The surface that the binder covers is a stretch of strands, loops and nearby helices on its target, an Smr/MutS family protein from Bacillota. It offers hydrophobic side chains, charged groups and exposed backbone. The binder is a 63-residue helical minibinder. All structures and outcomes here are computed, not measured.

Target sequence: MNKKNKKPPKNLKPGDIVTLLNLNQTGTVMSEPDKDGNLVVQVGIMKINVHVSNLARAKNDELADENFGTRKIITSKAKYIKTELDLRGKTLEEALLDTDKYLDDAYIAGLKQVTIIHGKGTGVLRAGIKQLLKSHRHVKDFRLGSFGEGGTGVTIVELK

Starting binder: SYPAYDEFLSRVVNDPGMTYDEGLRLYEEALRRQPPRTPEDRRAALIYFVAFERVMAANAAAQ

Backbone model:
Amino acid sequence: MNKKNKKPPKNLKPGDIVTLLNLNQTGTVMSEPDKDGNLVVQVGIMKINVHVSNLARAKNDELADENFGTRKIITSKAKYIKTELDLRGKTLEEALLDTDKYLDDAYIAGLKQVTIIHGKGTGVLRAGIKQLLKSHRHVKDFRLGSFGEGGTGVTIVELK
Amino acid sequence: SYPAYDEFLSRVVNDPGMTYDEGLRLYEEALRRQPPRTPEDRRAALIYFVAFERVMAANAAAQ
């Protein structure tokens, strides 16, 4: 499917709701297009300079997605903390946000080792988890699971 | 505000011919220019990574 809009939206003004076609997300126009057709669109915390050909006007009943990447998870963390986190069946966004919060909670609870179950699949979850673990302040070390631990479908995390 | 990450994603969104490895290099460069210093910063960096993945997937589907 063609991701560029052959007939870009006209007369965009700050406050208008648009869809970024190659991100498949709605956002809010922050500036009028410049002479080259570029403008700033805000999607959640992101301010993206984008050409109008990547945009379409949102339908009348669509709203800007202000919750992209900020999904809230209601959990009862103070009572019970598990030593395993199962991410199978979650989107990349859900998995990364859940893991980030889980690692903070597990560290506060005093756990020294936890298991992240991401599966093999296409490798997208595993790659994203690897990136998170490389930079997480509470992570001392990590490795893929060995025989008997769940294999390469899990990552074993040592906390500081 | 995350101007280095905004610049990164703007380049990704406007270049449908960008390879995954090229995009990943740009992401890592953005992290070097604006290192995350707080848990909030790290969460933001992850949000930009998720967006990058979505754009890469959309570009692949359009081919």

At the start, the binder's first helix lies along the target strand from M46 to H51, while its third helix reaches from target N22 and L23 across to D100 and R137. Each trial alters the binder and is compared with the parent sequence, meaning the best design so far.

Trial 1 combines D6Q, A51L, R54N and A62V, which basically push predicted binding far downward. In the parent, D6 hydrogen-bonds to the backbone of target K47, A51 rests on target M46 and F68, and R54 lies against target L23 and F68, while A62 is peripheral. The variant cannot be placed reliably, and no single change can be blamed.

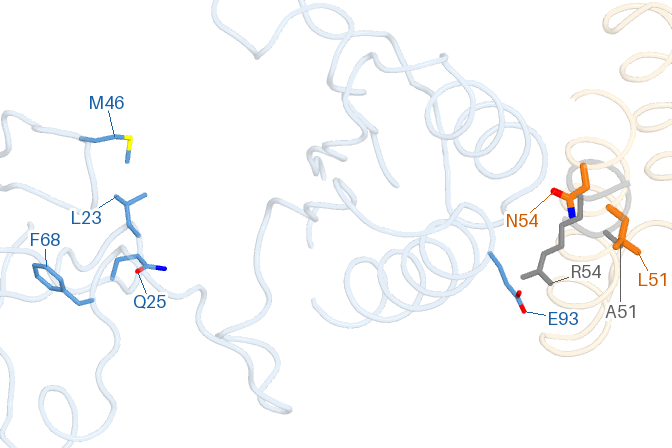
R54N and A51L near target L23, M46 and F68, with old side chains gray, new ones orange and target residues blue. Dashes in these pictures mark polar contacts in a single prediction; only those that persist from model to model count as bonds in the text.

Trial 2 sets A44Y against the parent sequence, and predicted binding is weaker. The third-helix alanine only grazes target I45. Tyrosine packs against it, but binder I47 loses its own contact there, so the ring may simply displace a useful neighbor.

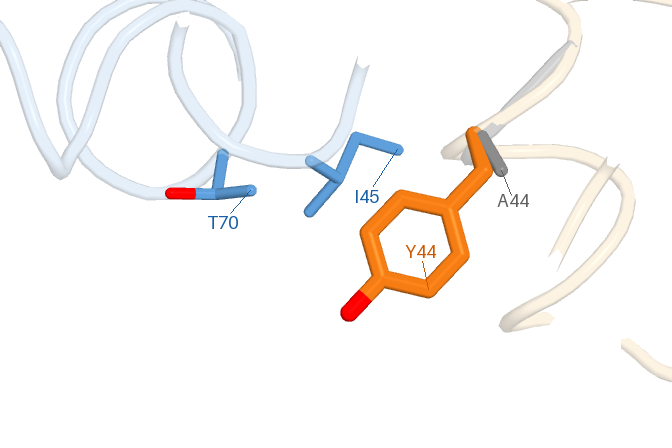
A44Y with target I45 and T70, the old binder laid onto the new pose.

In trial 3, if S10T is introduced, binding is expected to weaken. Binder S10 sits against target N49 and hydrogen-bonds to its backbone; with threonine, the model finds no dependable pose. The hydroxyl is still present, which suggests that the extra methyl group fits poorly beside the strand.

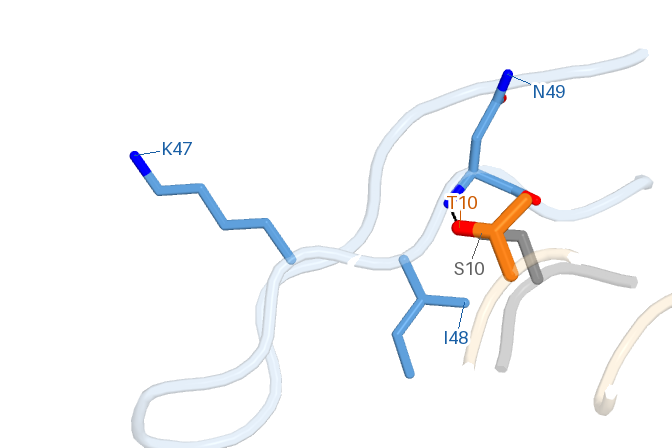
S10T beside target K47, I48 and N49.

For Y2F, Y48L, A51H and R54H in trial 4, predicted binding is much lower. In the parent, Y2 and Y48 both cover target I45, Y48 and A51 meet target M46, and R54 reaches target L23. Reshaping so much packing at once may spoil the fit, but the variant's pose is too uncertain to show how.

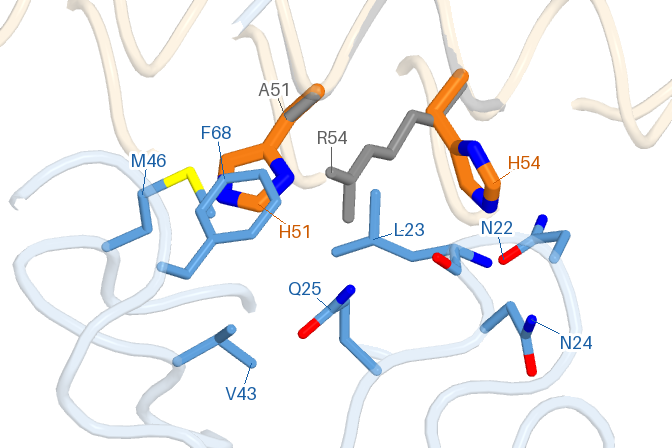
R54H and A51H near target L23, M46 and F68, the variant laid onto the earlier design's pose.

The changes in trial 5 are D6E, V13I, F49M and R54F, and the modelled hold on the target is looser. The longer E6 still touches target K47 but loses the backbone hydrogen bond. I13 keeps target I48 and V50 and reaches target N54, yet gives up a backbone bond to target N22. M49 has no steady partner, and F54 trades target L23 and F68 for K72. The lost bonds may matter, although binder Y48 now bonds to the target's K47 backbone.

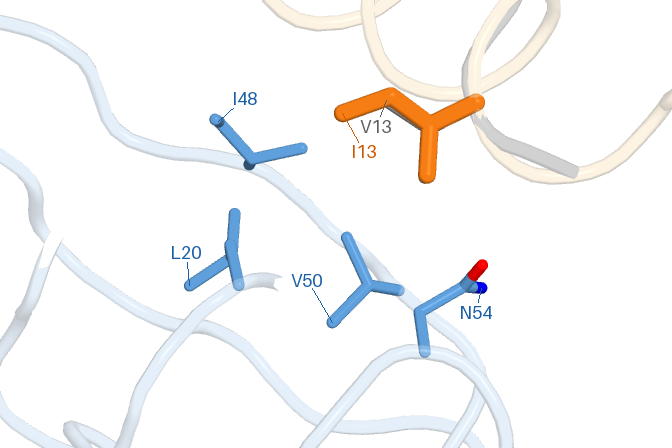
V13I among target L20, I48, V50 and N54, the old binder laid onto the new pose.

Trial 6 is L9I, which basically pushes predicted binding upward. In the first helix, leucine touches target M46 and I48, whereas isoleucine touches only I48. Elsewhere, binder F49 gains target Q131 and binder V50 gains target L92. The differently branched side chain may seat the binder better, though its own contacts do not explain the gain. This variant becomes the parent sequence.

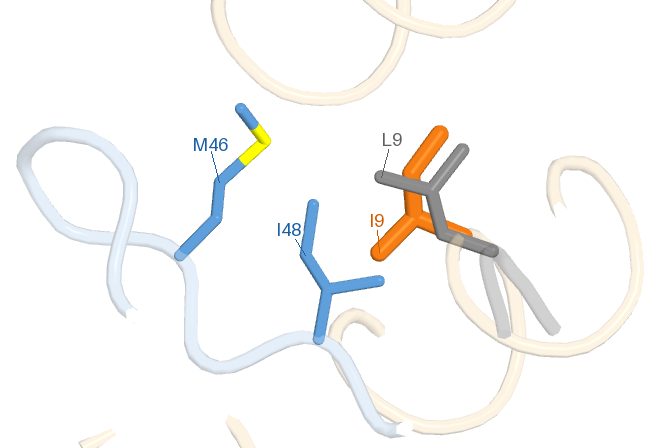
L9I beside target M46 and I48.

Trial 7 compares I9L, D21E, Y27F and E40R with the parent sequence, and predicted binding is weaker. L9 regains target M46, F27 loses a glancing touch on target Q131, and positions 21 and 40 stay off the interface. Binder R42 also leaves target H136. The result fits a preference for I9 without isolating it.

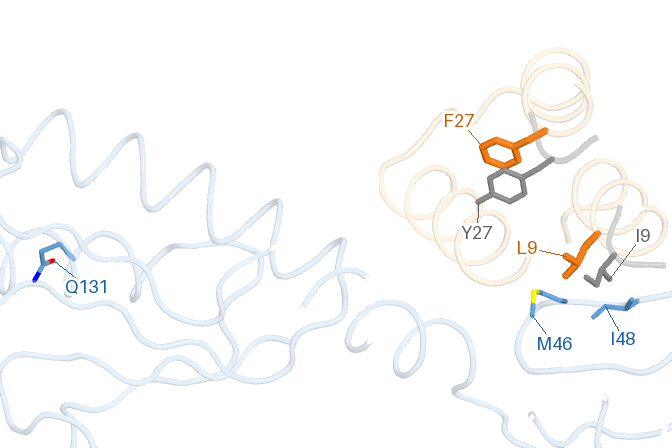
I9L and Y27F with target M46, I48 and Q131.

In trial 8, if R42K and V50W are introduced, binding is expected to improve. Binder R42 forms salt bridges with target D100 and D104 and touches H136. Lysine keeps the D100 bridge and remains close to the like-charged target R137. Binder position 50 moves from target L92 to F68 and I73, hydrophobic partners well suited to a broad indole ring. That packing may account for the gain, but the changes come together, and both are carried forward.

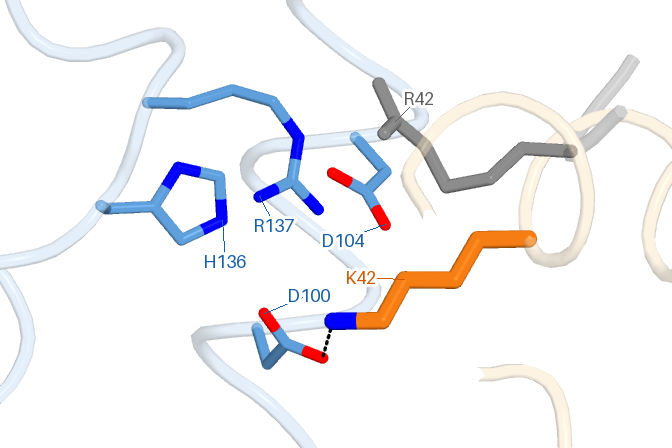
R42K near target D100, D104, H136 and R137.

For A62T in trial 9, predicted binding is about steady. Near the binder's C-terminus, alanine makes a backbone hydrogen bond with target M1 and touches N2, while threonine only brushes target N2 and K3. Contacts between these chain ends seem to count for little, and A62 stays.

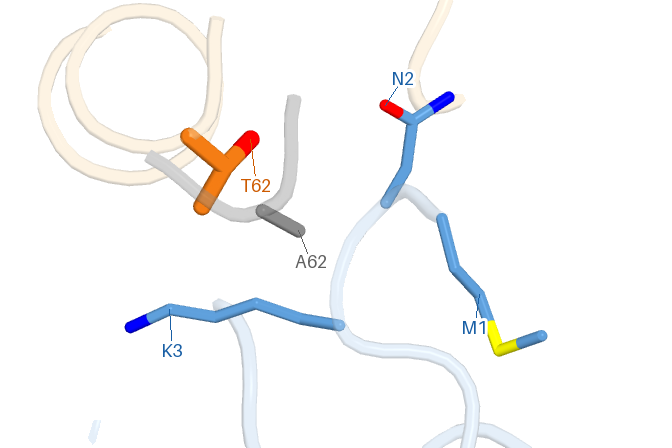
A62T beside target M1, N2 and K3.

The changes in trial 10 are K42S and W50I, and the modelled hold is looser. S42 touches target R137 but cannot keep the salt bridge to D100. The binder shifts, and I50 meets target E93, L96 and L97 instead of F68 and I73. Either change could be costly, and a new salt bridge between binder E28 and target K134 does not make up the difference.

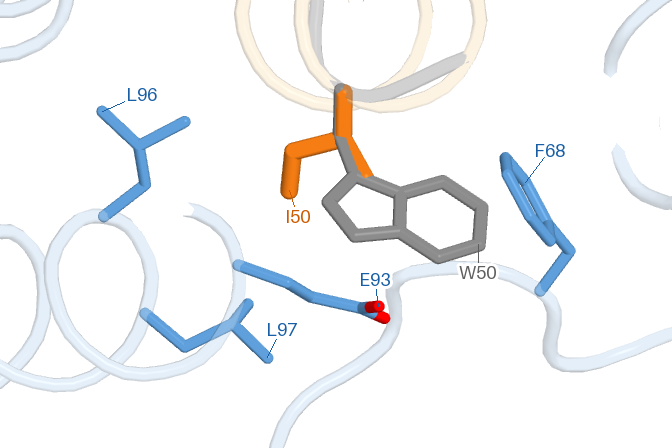
W50I with target F68, E93, L96 and L97, the old binder laid onto the new pose.

Trial 11 pairs S10Q with N59E, which basically push predicted binding sharply downward. Q10 keeps the bond to the target's N49 backbone and also touches target I48, while position 59 stays marginal. However, binder V13 loses target V50, and binder N14 loses its bond to the target's H51 backbone. The longer glutamine may pry the helix off the strand, though it is not tested alone.

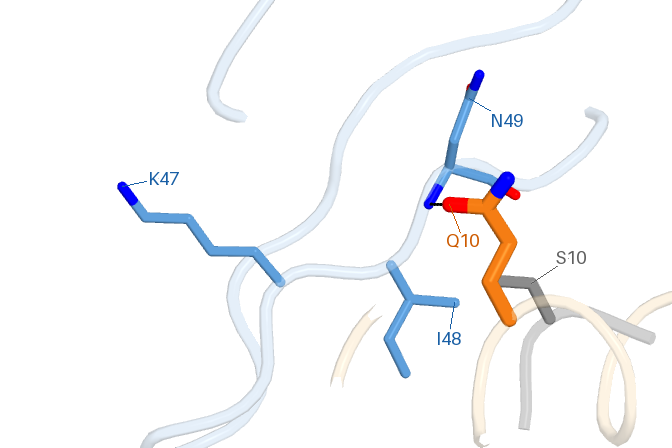
S10Q beside target K47, I48 and N49.

Trial 12 sets S10W against the parent sequence, and predicted binding is far weaker. Tryptophan replaces the small hydroxyl that bonds to the backbone of target N49, and no trustworthy pose emerges. Together with the threonine result, this suggests room for little more than serine.

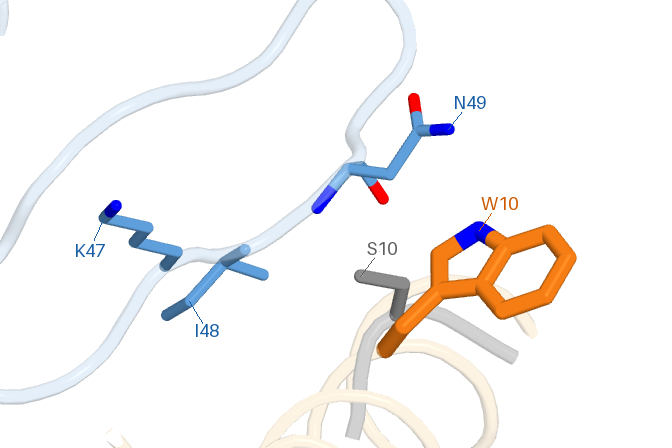
S10W next to target K47, I48 and N49.

In trial 13, if A51I is introduced, binding is expected to weaken greatly. Alanine rests on target M46, and isoleucine adds target L23 and I73. But the binder moves, pulling its V13 off target V50 and its V55 off target N22. The larger side chain probably acts as a wedge, gaining local contact at the expense of the overall fit.

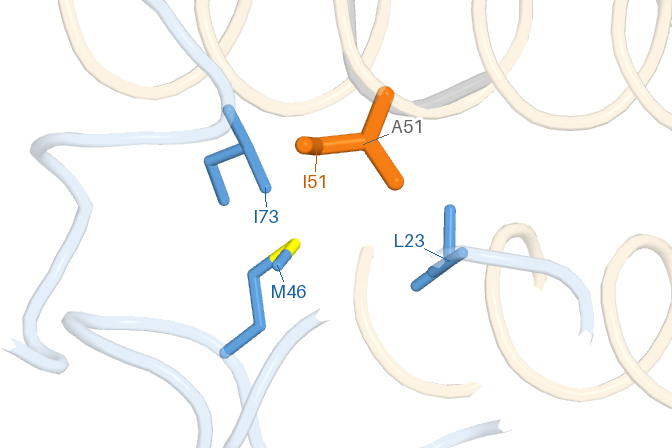
A51I among target L23, M46 and I73, the old binder laid onto the new pose.

For S10D, K42F, I47T and R54H in trial 14, predicted binding is much lower. These replace residues that bond to the target's N49 backbone, pair with its D100, pack against its I45 and G69, and bond to its L23 backbone, respectively. With no credible pose for the variant, their effects cannot be separated.

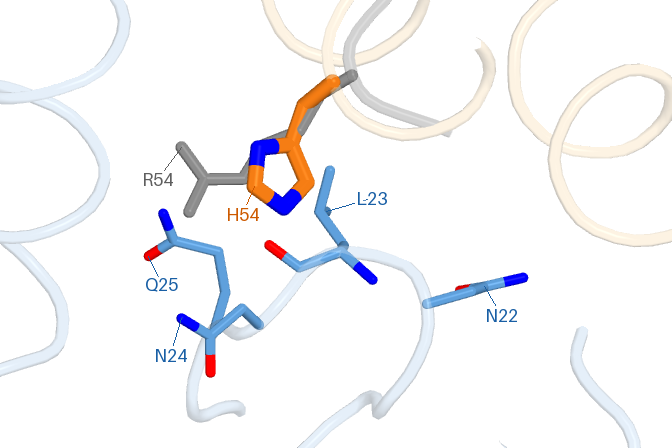
R54H near target N22, L23, N24 and Q25.

The changes in trial 15 are D21E, L24E, K42R and A58V, and the modelled hold is tighter. Second-helix positions 21 and 24 have no lasting target contact before or after. R42 gives up lysine's bridge to target D100 and lies against target R137 despite their like charges. V58 keeps target N22 and adds K3. That extra packing may help, but the contacts single out no cause. All four changes enter the parent sequence.

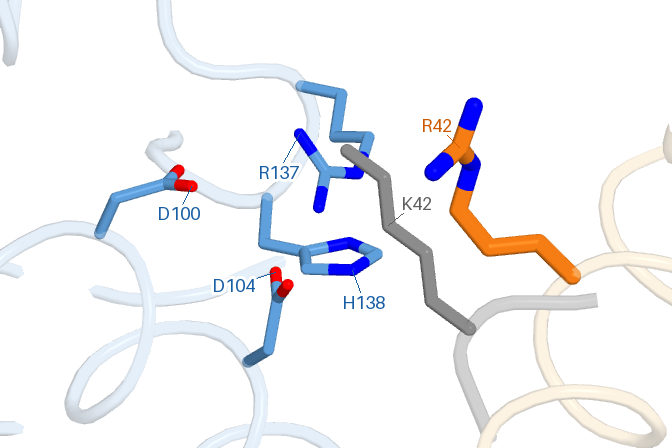
K42R near target D100, D104, R137 and H138.

Trial 16 brings D6L and E53H, which basically push predicted binding far downward. L6 still touches target K47, but its nonpolar side chain cannot hydrogen-bond to the backbone. Position 53 has no steady partner in either form. The binder shifts, its Y2 leaving target I45 and its V13 leaving target L20. Losing the aspartate as an anchor is a plausible cause, though not an isolated one.

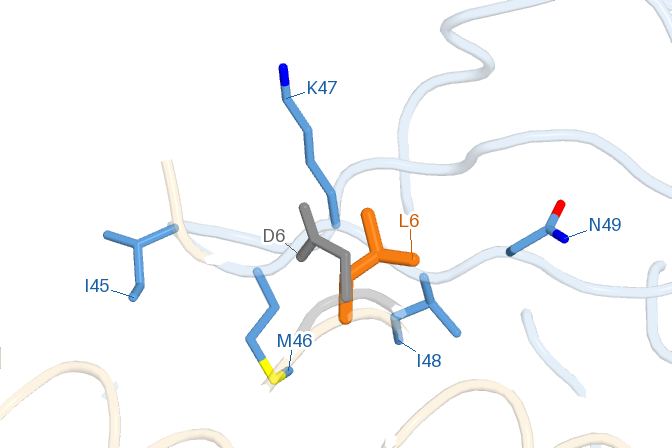
D6L along the target stretch from I45 to N49.

The best design overall comes from trial 15. It differs from the start by L9I, D21E, L24E, V50W and A58V, position 42 having returned to arginine. Its predicted binding is far stronger than at the start, and its interface is modelled with confidence.

Final binder: SYPAYDEFISRVVNDPGMTYEEGERLYEEALRRQPPRTPEDRRAALIYFWAFERVMAVNAAAQ

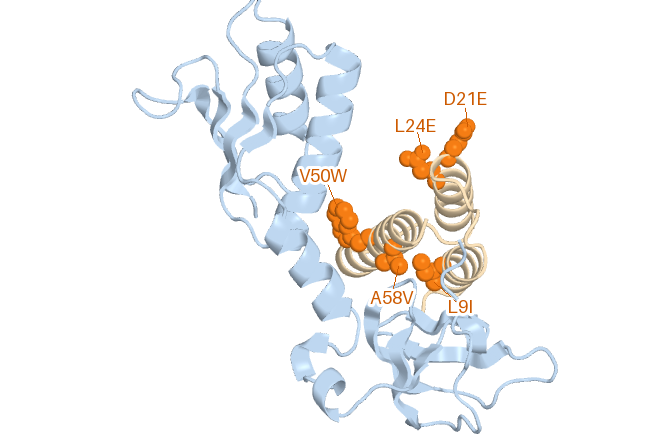
The whole final complex, with the target pale blue, the binder pale orange and side chains that differ from the start as orange spheres.

What the predictions favor against this target is, first, a helix fitted closely along its strand. Short polar side chains at binder positions 6, 10 and 14 bond to the backbone of target K47, N49 and H51. Between them, branched hydrophobic I9 and V13 cover target I48, with V13 also reaching target L20 and V50.

Beside the strand, the favored design surrounds target I45 with binder Y2, I47 and Y48, keeps a small A51 against target M46, and uses R54, V55 and V58 around target N22 and L23. Every variant replacing D6 or R54 fares worse, though always alongside other changes. Tryptophan at binder position 50, which ends up against target K77, and a long basic side chain at 42 are also favored, with less certain individual roles. Above all, the predictions argue against enlarging binder S10 or A51, against tyrosine at 44, and against any new contact that costs the fit along the strand.